Scientist: Which surface of the target does this binder cover?

Colleague: The target is an HMA domain-containing protein, and the 94-residue minibinder lies across a cysteine-bearing loop, the helix after it, and a neighbouring stretch with a tyrosine and several acidic residues. All structures and binding outcomes here are computed, not measured.

Scientist: The target sequence is MEHIEIRIDGMSCGGCVASVTRALQAVDGVKTVSVTLDPPQARVDFDAADTDAAEIERAVEDAGYDVIR

The starting binder is SRFIDESVKIMRKLLRLYKEGKIKKSEAPSSFWESSEEPTENYKDENGGMSDEEAEELKLRVFEAMLEYIKQAKYKSEEELLELFEKKVEEVLQ

Predicted structure:
């Protein structure tokens, strides 16, 4: 079980939290998702056998948000 | 329906502001989410059997449609995007 915290730009509303949560929950191998606005980030636990950090970050970007690195 | 018409009106305004450079990509989600509150609440009131959870899901699905089609704004005309968006909102209501 691995963990990543992803800082997200453009996320400032309840719909943003819900849409990012739904997008990340759809990734095979993601086990838990916690999205906050203060700070604007996603905390994700995942199974490295099924996914990786790059795929998870891509899912955020595909949902319409920018990942801050 | 009135919900569809109002949702399309919000999307049209957002697309025009975005294509004109008057808002950034990062500003579009919160703007749409806030603007869509009133049409969603009106729809819920008009459909008295709709739960709060169902109304929130409706609002979220329309919001996700906006996110999908705003990404295509560089490649498609306003008219084409609004037609796709309107059709998606119609599907959400079915």
């Amino acid at each position: 079980m691995e963990h990543i915290e992803i800082r997200i730009d453009g996320m400032s509303c309840g719909g943003c939290v819900a849409s990012v949560t739904r997008a990340l929950q759809a990734v095979d191998g993601v086990k838990t998702v916690s999205v906050t606005l203060d700070p604007p980030q996603a905390r994700v636990d995942f199974d490295a056998a099924d996914t990786d950090a790059a795929e998870i970050e891509r899912a955020v970007e595909d949902a319409g948000y920018d990942v801050i690195r | 329906s009135r919900f569809i018409d109002e949702s399309v009106k919000i999307m049209r305004k957002l697309l025009r502001l975005y294509k004109e450079g008057k808002i950034k990509k990062s500003e579009a989600p919160s703007s749409f989410w806030e603007s869509s509150e009133e049409p969603t609440e009106n729809y819920k009131d008009e459909n008295g059997g709709m739960s709060d959870e169902e109304a929130e899901e409706l609002k979220l699905r329309v919001f996700e449609a906006m996110l999908e089609y705003i990404k295509q704004a560089k490649y498609k005309s306003e008219e084409e995007l609004l037609e796709l968006f309107e059709k998606k909102v119609e599907e959400v209501l079915q």

How do they meet?

Colleague: From the binder's second helix, Lys25 pairs with target Asp66, Pro29 touches target Tyr65, and Ser30 and Trp33 lie around target Cys13. From its third helix, Leu60 and Phe63 cover the target helix, Glu57 and Glu64 pair with target Arg22, and Leu67 and Lys71 reach target Tyr65 and Asp62, respectively.

Scientist: Give me a verdict on binder Glu64 to Lys: tighter, looser or the same?

Colleague: Much looser, by prediction. Glu64 forms a salt bridge with target Arg22, and the mutant has no reliable docked position. Putting a positive charge beside that arginine probably turns attraction into repulsion.

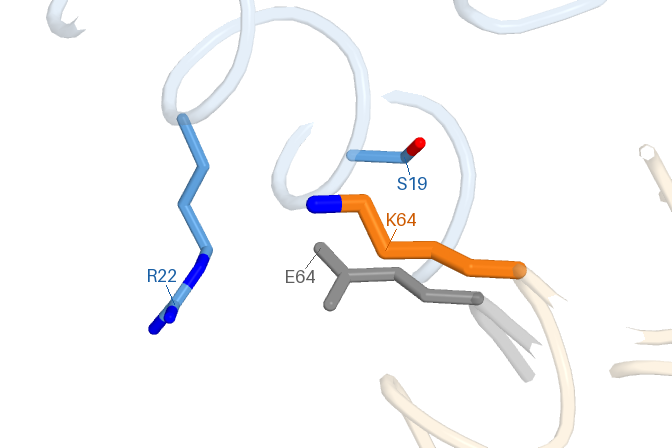
Binder Glu64 to Lys, with the old side chain gray, the new one orange, and target Ser19 and Arg22 blue. Here and below, any dashes link polar atoms that lie close in one sampled model; the text goes by what most predictions agree on, which may be fewer bonds.

Scientist: Is binding diminished with Lys25 to Arg plus Glu68 to Pro?

Colleague: No, it is predicted to be enhanced, and this becomes the current lead. Arg25 keeps the salt bridge to target Asp66, while Pro68 grazes target Asp62 where Glu68 had no lasting contact. Binder Lys71 shifts its hydrogen bonding from the backbone of target Asp62 to those of Glu61 and Tyr65, and gains a salt bridge to Glu61. This mutant alone cannot separate the two mutations.

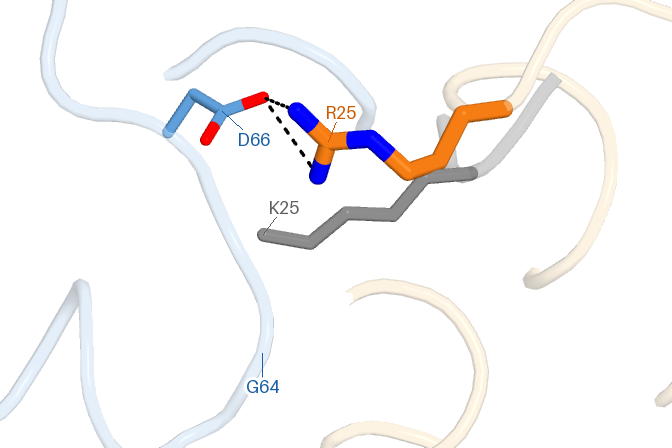
Binder Lys25 to Arg, beside target Gly64 and Asp66.

Scientist: Which way do Trp33 to Leu and Lys71 to Leu shift affinity?

Colleague: Downward; predicted affinity drops steeply, and no convincing complex emerges. Trp33 covers target Cys13, Gly14 and Gly15, while Lys71 bonds to the target backbone and pairs with its Glu61 and Asp66. Leucine offers neither the broad ring nor the charge, so either loss could be responsible.

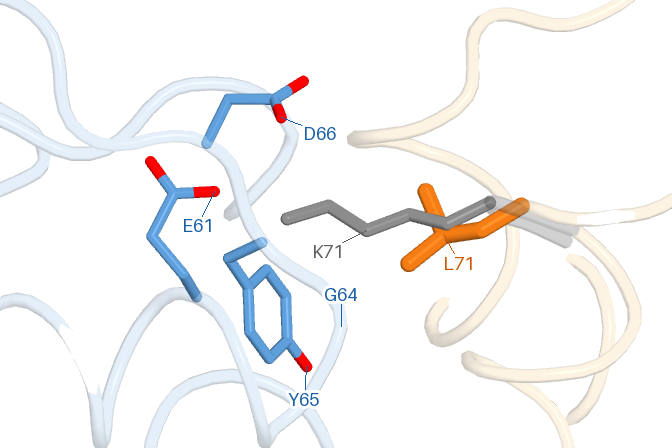
Binder Lys71 to Leu, overlaid on the earlier design's pose, near target Glu61, Tyr65 and Asp66.

Scientist: Any binding benefit from Glu64 to Tyr with Leu67 to Lys?

Colleague: None. The pair is a severe predicted liability, leaving the binder's placement uncertain. It removes an acidic partner of target Arg22 and puts a charge where leucine rests against target Tyr65, both plausibly costly.

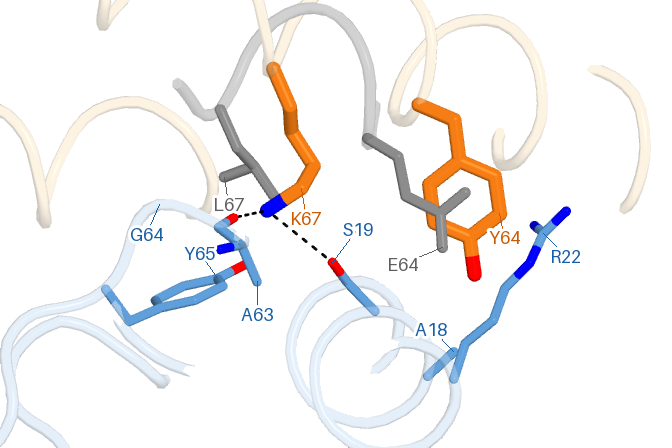
Binder Glu64 to Tyr and Leu67 to Lys, near target Ser19, Arg22 and Tyr65.

Scientist: What do Leu60 to Asn and Leu67 to Val do to complex formation?

Colleague: It is predicted to be strongly disfavoured, with no dependable bound arrangement. Leu60 lies against target Ala18, Ser19 and Arg22, and Leu67 against target Tyr65. Polar asparagine and shorter valine probably supply too little nonpolar surface, though their shares are unknown.

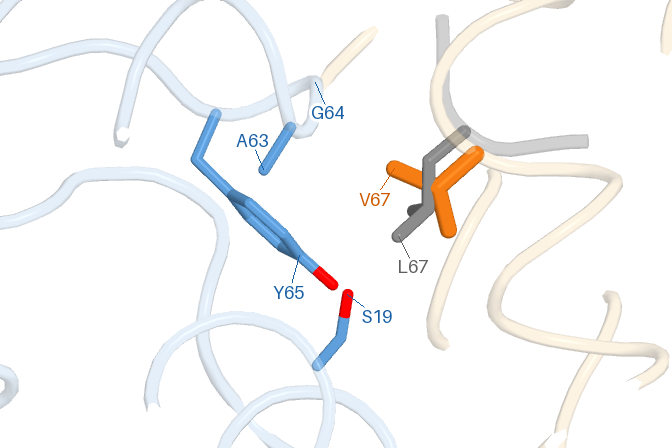
Binder Leu67 to Val, near target Ser19, Ala63, Gly64 and Tyr65.

Scientist: Tighter, looser or the same if Arg25 goes back to Lys?

Colleague: Looser, in the prediction. Both residues pair with target Asp66, but binder Lys71 loses its salt bridge to target Glu61. Since Pro68 stays, this isolates a contribution from arginine, whose broader charged group may steady this end of the interface.

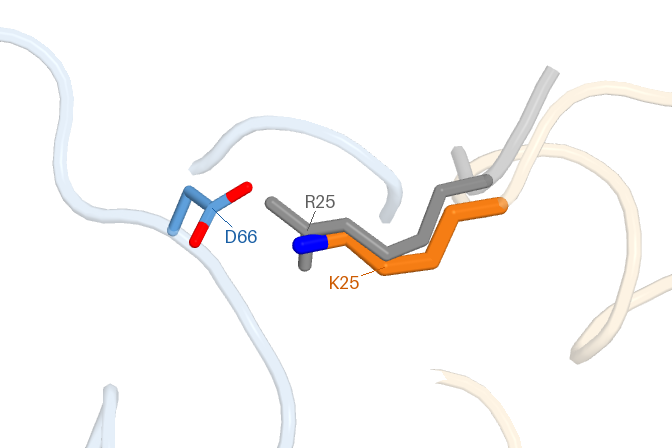
Binder Arg25 to Lys, beside target Asp66.

Scientist: Is binding diminished in the Pro29 to His mutant?

Colleague: No, modelled binding is enhanced, making this the current lead. Proline only skims target Gly10, Cys13 and Cys16. Histidine hydrogen-bonds to the Gly10 backbone and rests against Gly10, Cys16 and Tyr65, so its polar ring seems to fill a gap. Binder Ser26 gains contacts with target Gly10 and Ser12, while binder Ser30 loses its hydrogen bond to Ser12.

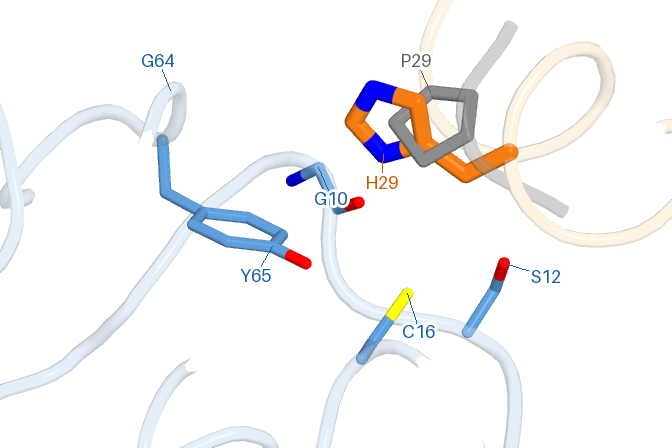
Binder Pro29 to His, among target Gly10, Ser12, Cys16 and Tyr65.

Scientist: In which direction does Phe63 to Leu move affinity?

Colleague: Sharply downward, by prediction. Phenylalanine spans target Cys13, Gly15, Cys16 and Ser19, whereas leucine reaches only Gly15. Binder Leu60 picks up Gly15 too, but binder His29 loses Cys16. The flat ring appears better suited to covering these small residues.

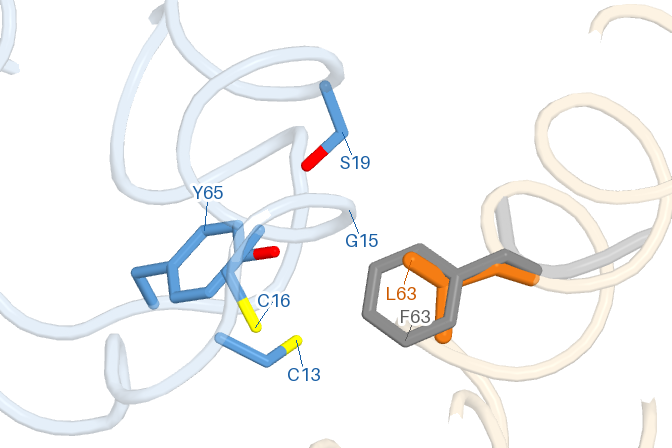
Binder Phe63 to Leu, facing target Cys13, Gly15, Cys16 and Ser19.

Scientist: Any benefit from Phe63 to Val together with Leu67 to Tyr?

Colleague: None; expected binding is far weaker, and the docking is unresolved. Valine probably cannot cover the ring's patch around target Cys16, and tyrosine may crowd target Tyr65 where leucine fits. Neither can be blamed separately.

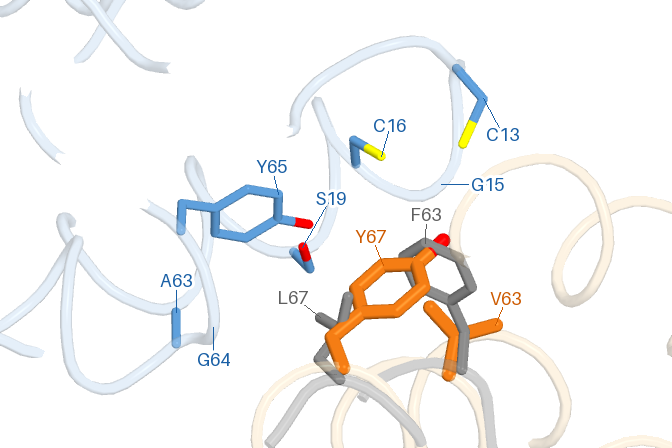
Binder Phe63 to Val and Leu67 to Tyr, near target Cys13, Cys16, Ser19 and Tyr65.

Scientist: How do Glu57 to Asn and Lys71 to Arg affect complex formation?

Colleague: It is predicted to be heavily disfavoured. Asn57 gives up the salt bridge to target Arg22, although binder Glu64 now leans on that arginine. Arg71 keeps the backbone hydrogen bonds and the pairing with target Asp66, but loses the salt bridge to target Glu61. Each mutation removes a charge pair, and either may matter.

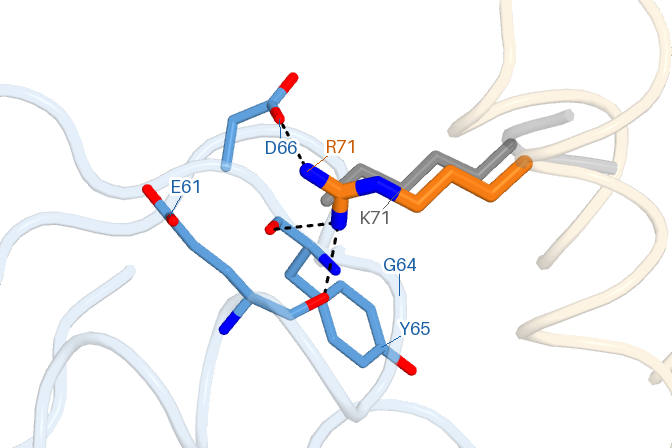
Binder Lys71 to Arg, beside target Glu61, Gly64, Tyr65 and Asp66.

Scientist: Your verdict on Leu60 to Phe?

Colleague: Much looser, as modelled. The ring still touches target Ala18, Ser19 and Arg22, and binder Arg25 gains a hydrogen bond to the target backbone. But binder Glu57, Phe63 and His29 lose target Arg22, Ser19 and Cys16, respectively, suggesting that the extra bulk disturbs the surrounding fit.

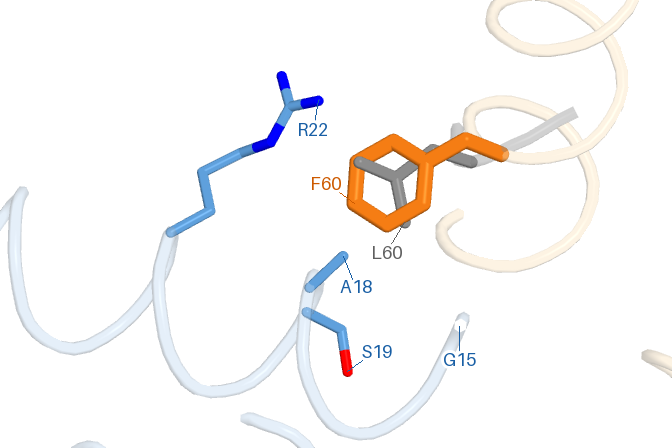
Binder Leu60 to Phe, against target Ala18, Ser19 and Arg22.

Scientist: Is binding diminished with Leu60 to Gln?

Colleague: Yes, greatly, in the prediction. Glutamine trades leucine's packing for a hydrogen bond to the backbone of target Gly15. Binder Trp33 also loses target Gly14, and binder Phe63 loses target Ser19. A polar bond seems a poor substitute for a snug nonpolar fit.

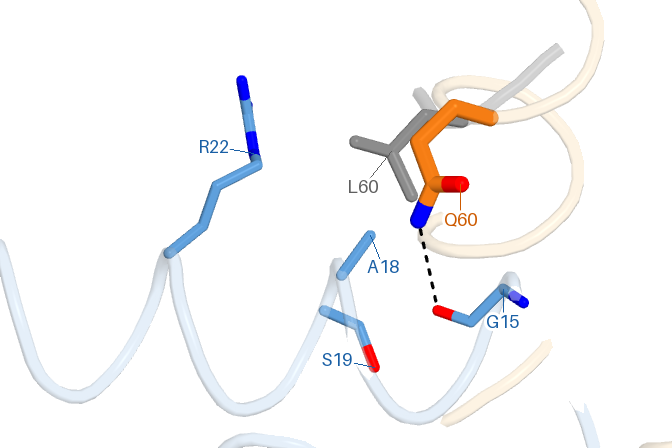
Binder Leu60 to Gln, near target Gly15, Ala18, Ser19 and Arg22.

Scientist: Which way does Phe63 to Trp shift affinity?

Colleague: Far downward, by prediction, with no trustworthy bound structure. Tryptophan may be too large for phenylalanine's place over target Gly15 and Cys16. Taken with leucine, this suggests that the site selects for size and shape.

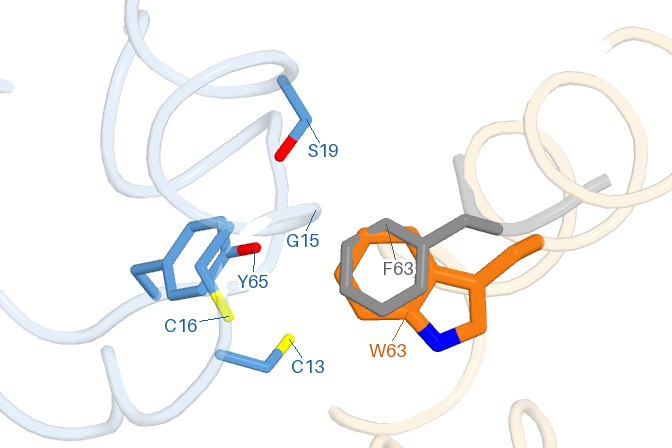
Binder Phe63 to Trp, facing target Cys13, Gly15, Cys16 and Ser19.

Scientist: Any binding benefit from Arg61 to Asn?

Colleague: None, it's a predicted liability. Binder Arg61 only brushes target Arg22, and asparagine makes a hydrogen bond to it. That looks helpful, so the contacts don't explain the decline.

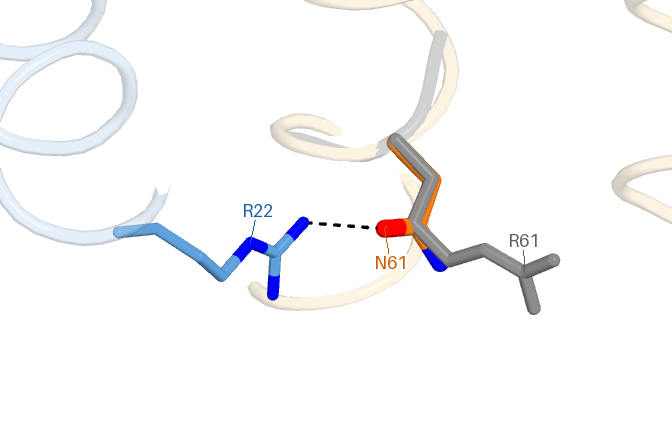
Binder Arg61 to Asn, beside target Arg22.

Scientist: What happens to complex formation with Ser26 to Ala and Ser30 to Phe?

Colleague: It is predicted to be favoured, and both join the current lead. Ala26 keeps serine's contact with target Gly10 and its backbone hydrogen bond to target Ser12. Where Ser30 touched target Cys13, Phe30 lies against Ser12 and bonds to it through the backbone. A closer fit to this loop may help, but neither mutation is isolated.

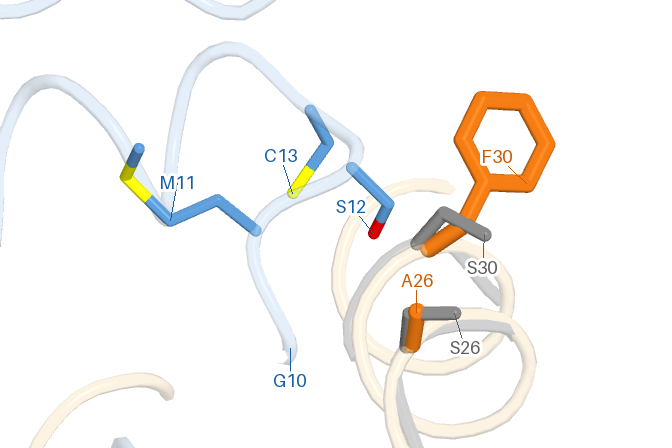
Binder Ser26 to Ala and Ser30 to Phe, along target Gly10, Met11, Ser12 and Cys13.

Scientist: Tighter, looser or the same for Glu57 to Asp with Glu64 to Gln?

Colleague: Far looser, as computed. Asp57 preserves its salt bridge to target Arg22, but neutral Gln64 loses its own and hardly meets target Ser19 or Arg22. That missing charge is a plausible cause, though the shorter Asp57 could contribute.

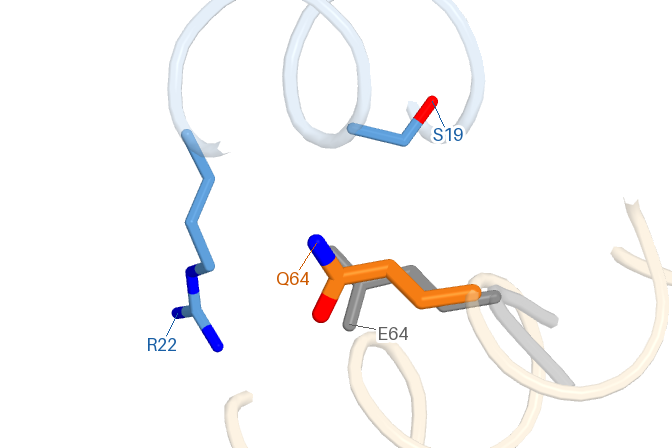
Binder Glu64 to Gln, near target Ser19 and Arg22.

Scientist: Does Met66 to Phe diminish binding?

Colleague: No, predicted binding improves, and this is now the current lead. Neither side chain makes lasting contact with the target. Binder Arg25 gains a hydrogen bond to the backbone of target Gly64, while binder His29 and Phe63 lose target Cys16 and Ser19, respectively. The effect may be indirect, perhaps through packing within the binder.

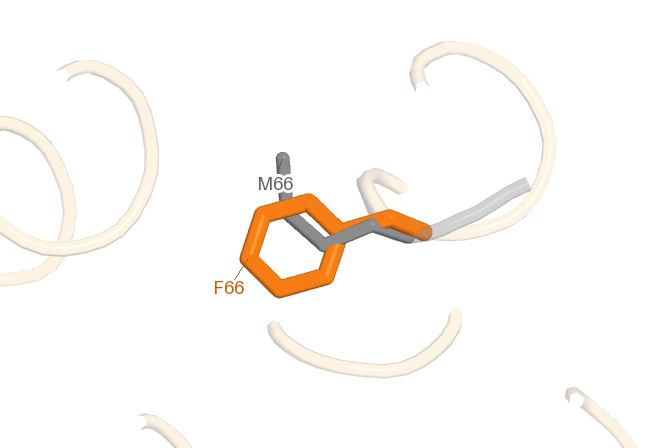
Binder Met66 to Phe, with no target residue close enough to draw.

Scientist: Where does Phe30 to Tyr move affinity?

Colleague: In neither direction; predicted affinity is about the same, so Phe30 stays. Both rings lie against target Ser12 with the same backbone hydrogen bond, and the added hydroxyl appears to contribute little.

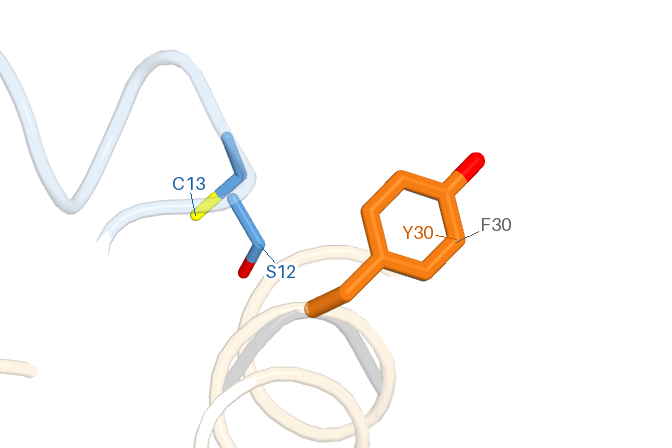
Binder Phe30 to Tyr, beside target Ser12 and Cys13.

Scientist: Any benefit from His29 to Tyr plus Glu64 to Ser?

Colleague: None; it is a large predicted setback. Tyr29 leaves target Gly10, lying against Cys16, Gly64 and Tyr65 and bonding to the Gly64 backbone, which binder Arg25 releases. Ser64 loses the salt bridge to target Arg22, and binder Phe63 exchanges target Cys13 for Ser19. Either mutation could be costly.

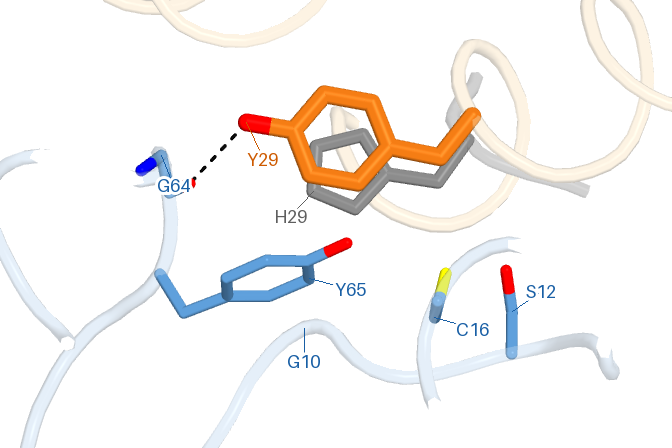
Binder His29 to Tyr, among target Gly10, Cys16, Gly64 and Tyr65.

Scientist: Which design comes out best overall?

Colleague: The one carrying Lys25 to Arg, Ser26 to Ala, Pro29 to His, Ser30 to Phe, Met66 to Phe and Glu68 to Pro. It is predicted to bind far better than the start, with a confidently modelled interface.

Its sequence is SRFIDESVKIMRKLLRLYKEGKIKRAEAHFSFWESSEEPTENYKDENGGMSDEEAEELKLRVFEAFLPYIKQAKYKSEEELLELFEKKVEEVLQ

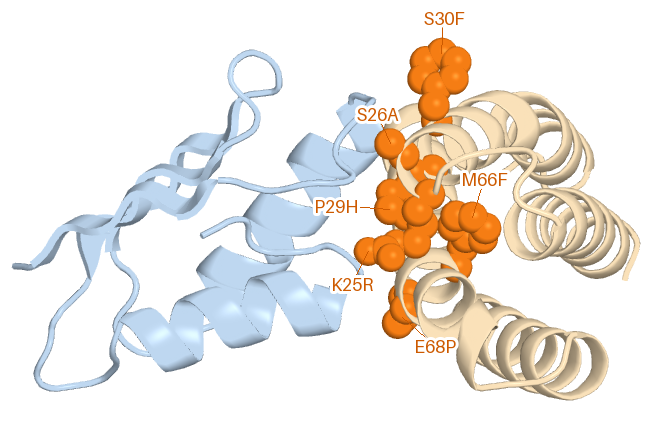
The whole final complex, with the target pale blue, the binder pale orange, and side chains that differ from the start as orange spheres.

Scientist: So what does this target want from a binder?

Colleague: The predictions favour a closely fitted nonpolar centre: binder Leu60 and Phe63 on the target helix, flanked by Trp33 over target Cys13 and Gly15 and Leu67 against target Tyr65. Those last two change only in paired mutations, so their individual importance is less certain.

Around that centre they favour complementary charges, with binder Glu57 and Glu64 at target Arg22, and binder Arg25 and Lys71 at the acidic stretch from target Glu61 to Asp66. Along the target's Gly10 and Ser12, they favour a hydrogen-bonding His29 and small Ala26 together with an aromatic residue at binder position 30. Binder Phe66 appears to help without direct contact.

They argue against bulkier or polar replacements for Leu60, against shrinking or enlarging Phe63, and against giving up the flanking salt bridges. Every mutant lacking Glu64 is predicted to bind far more weakly.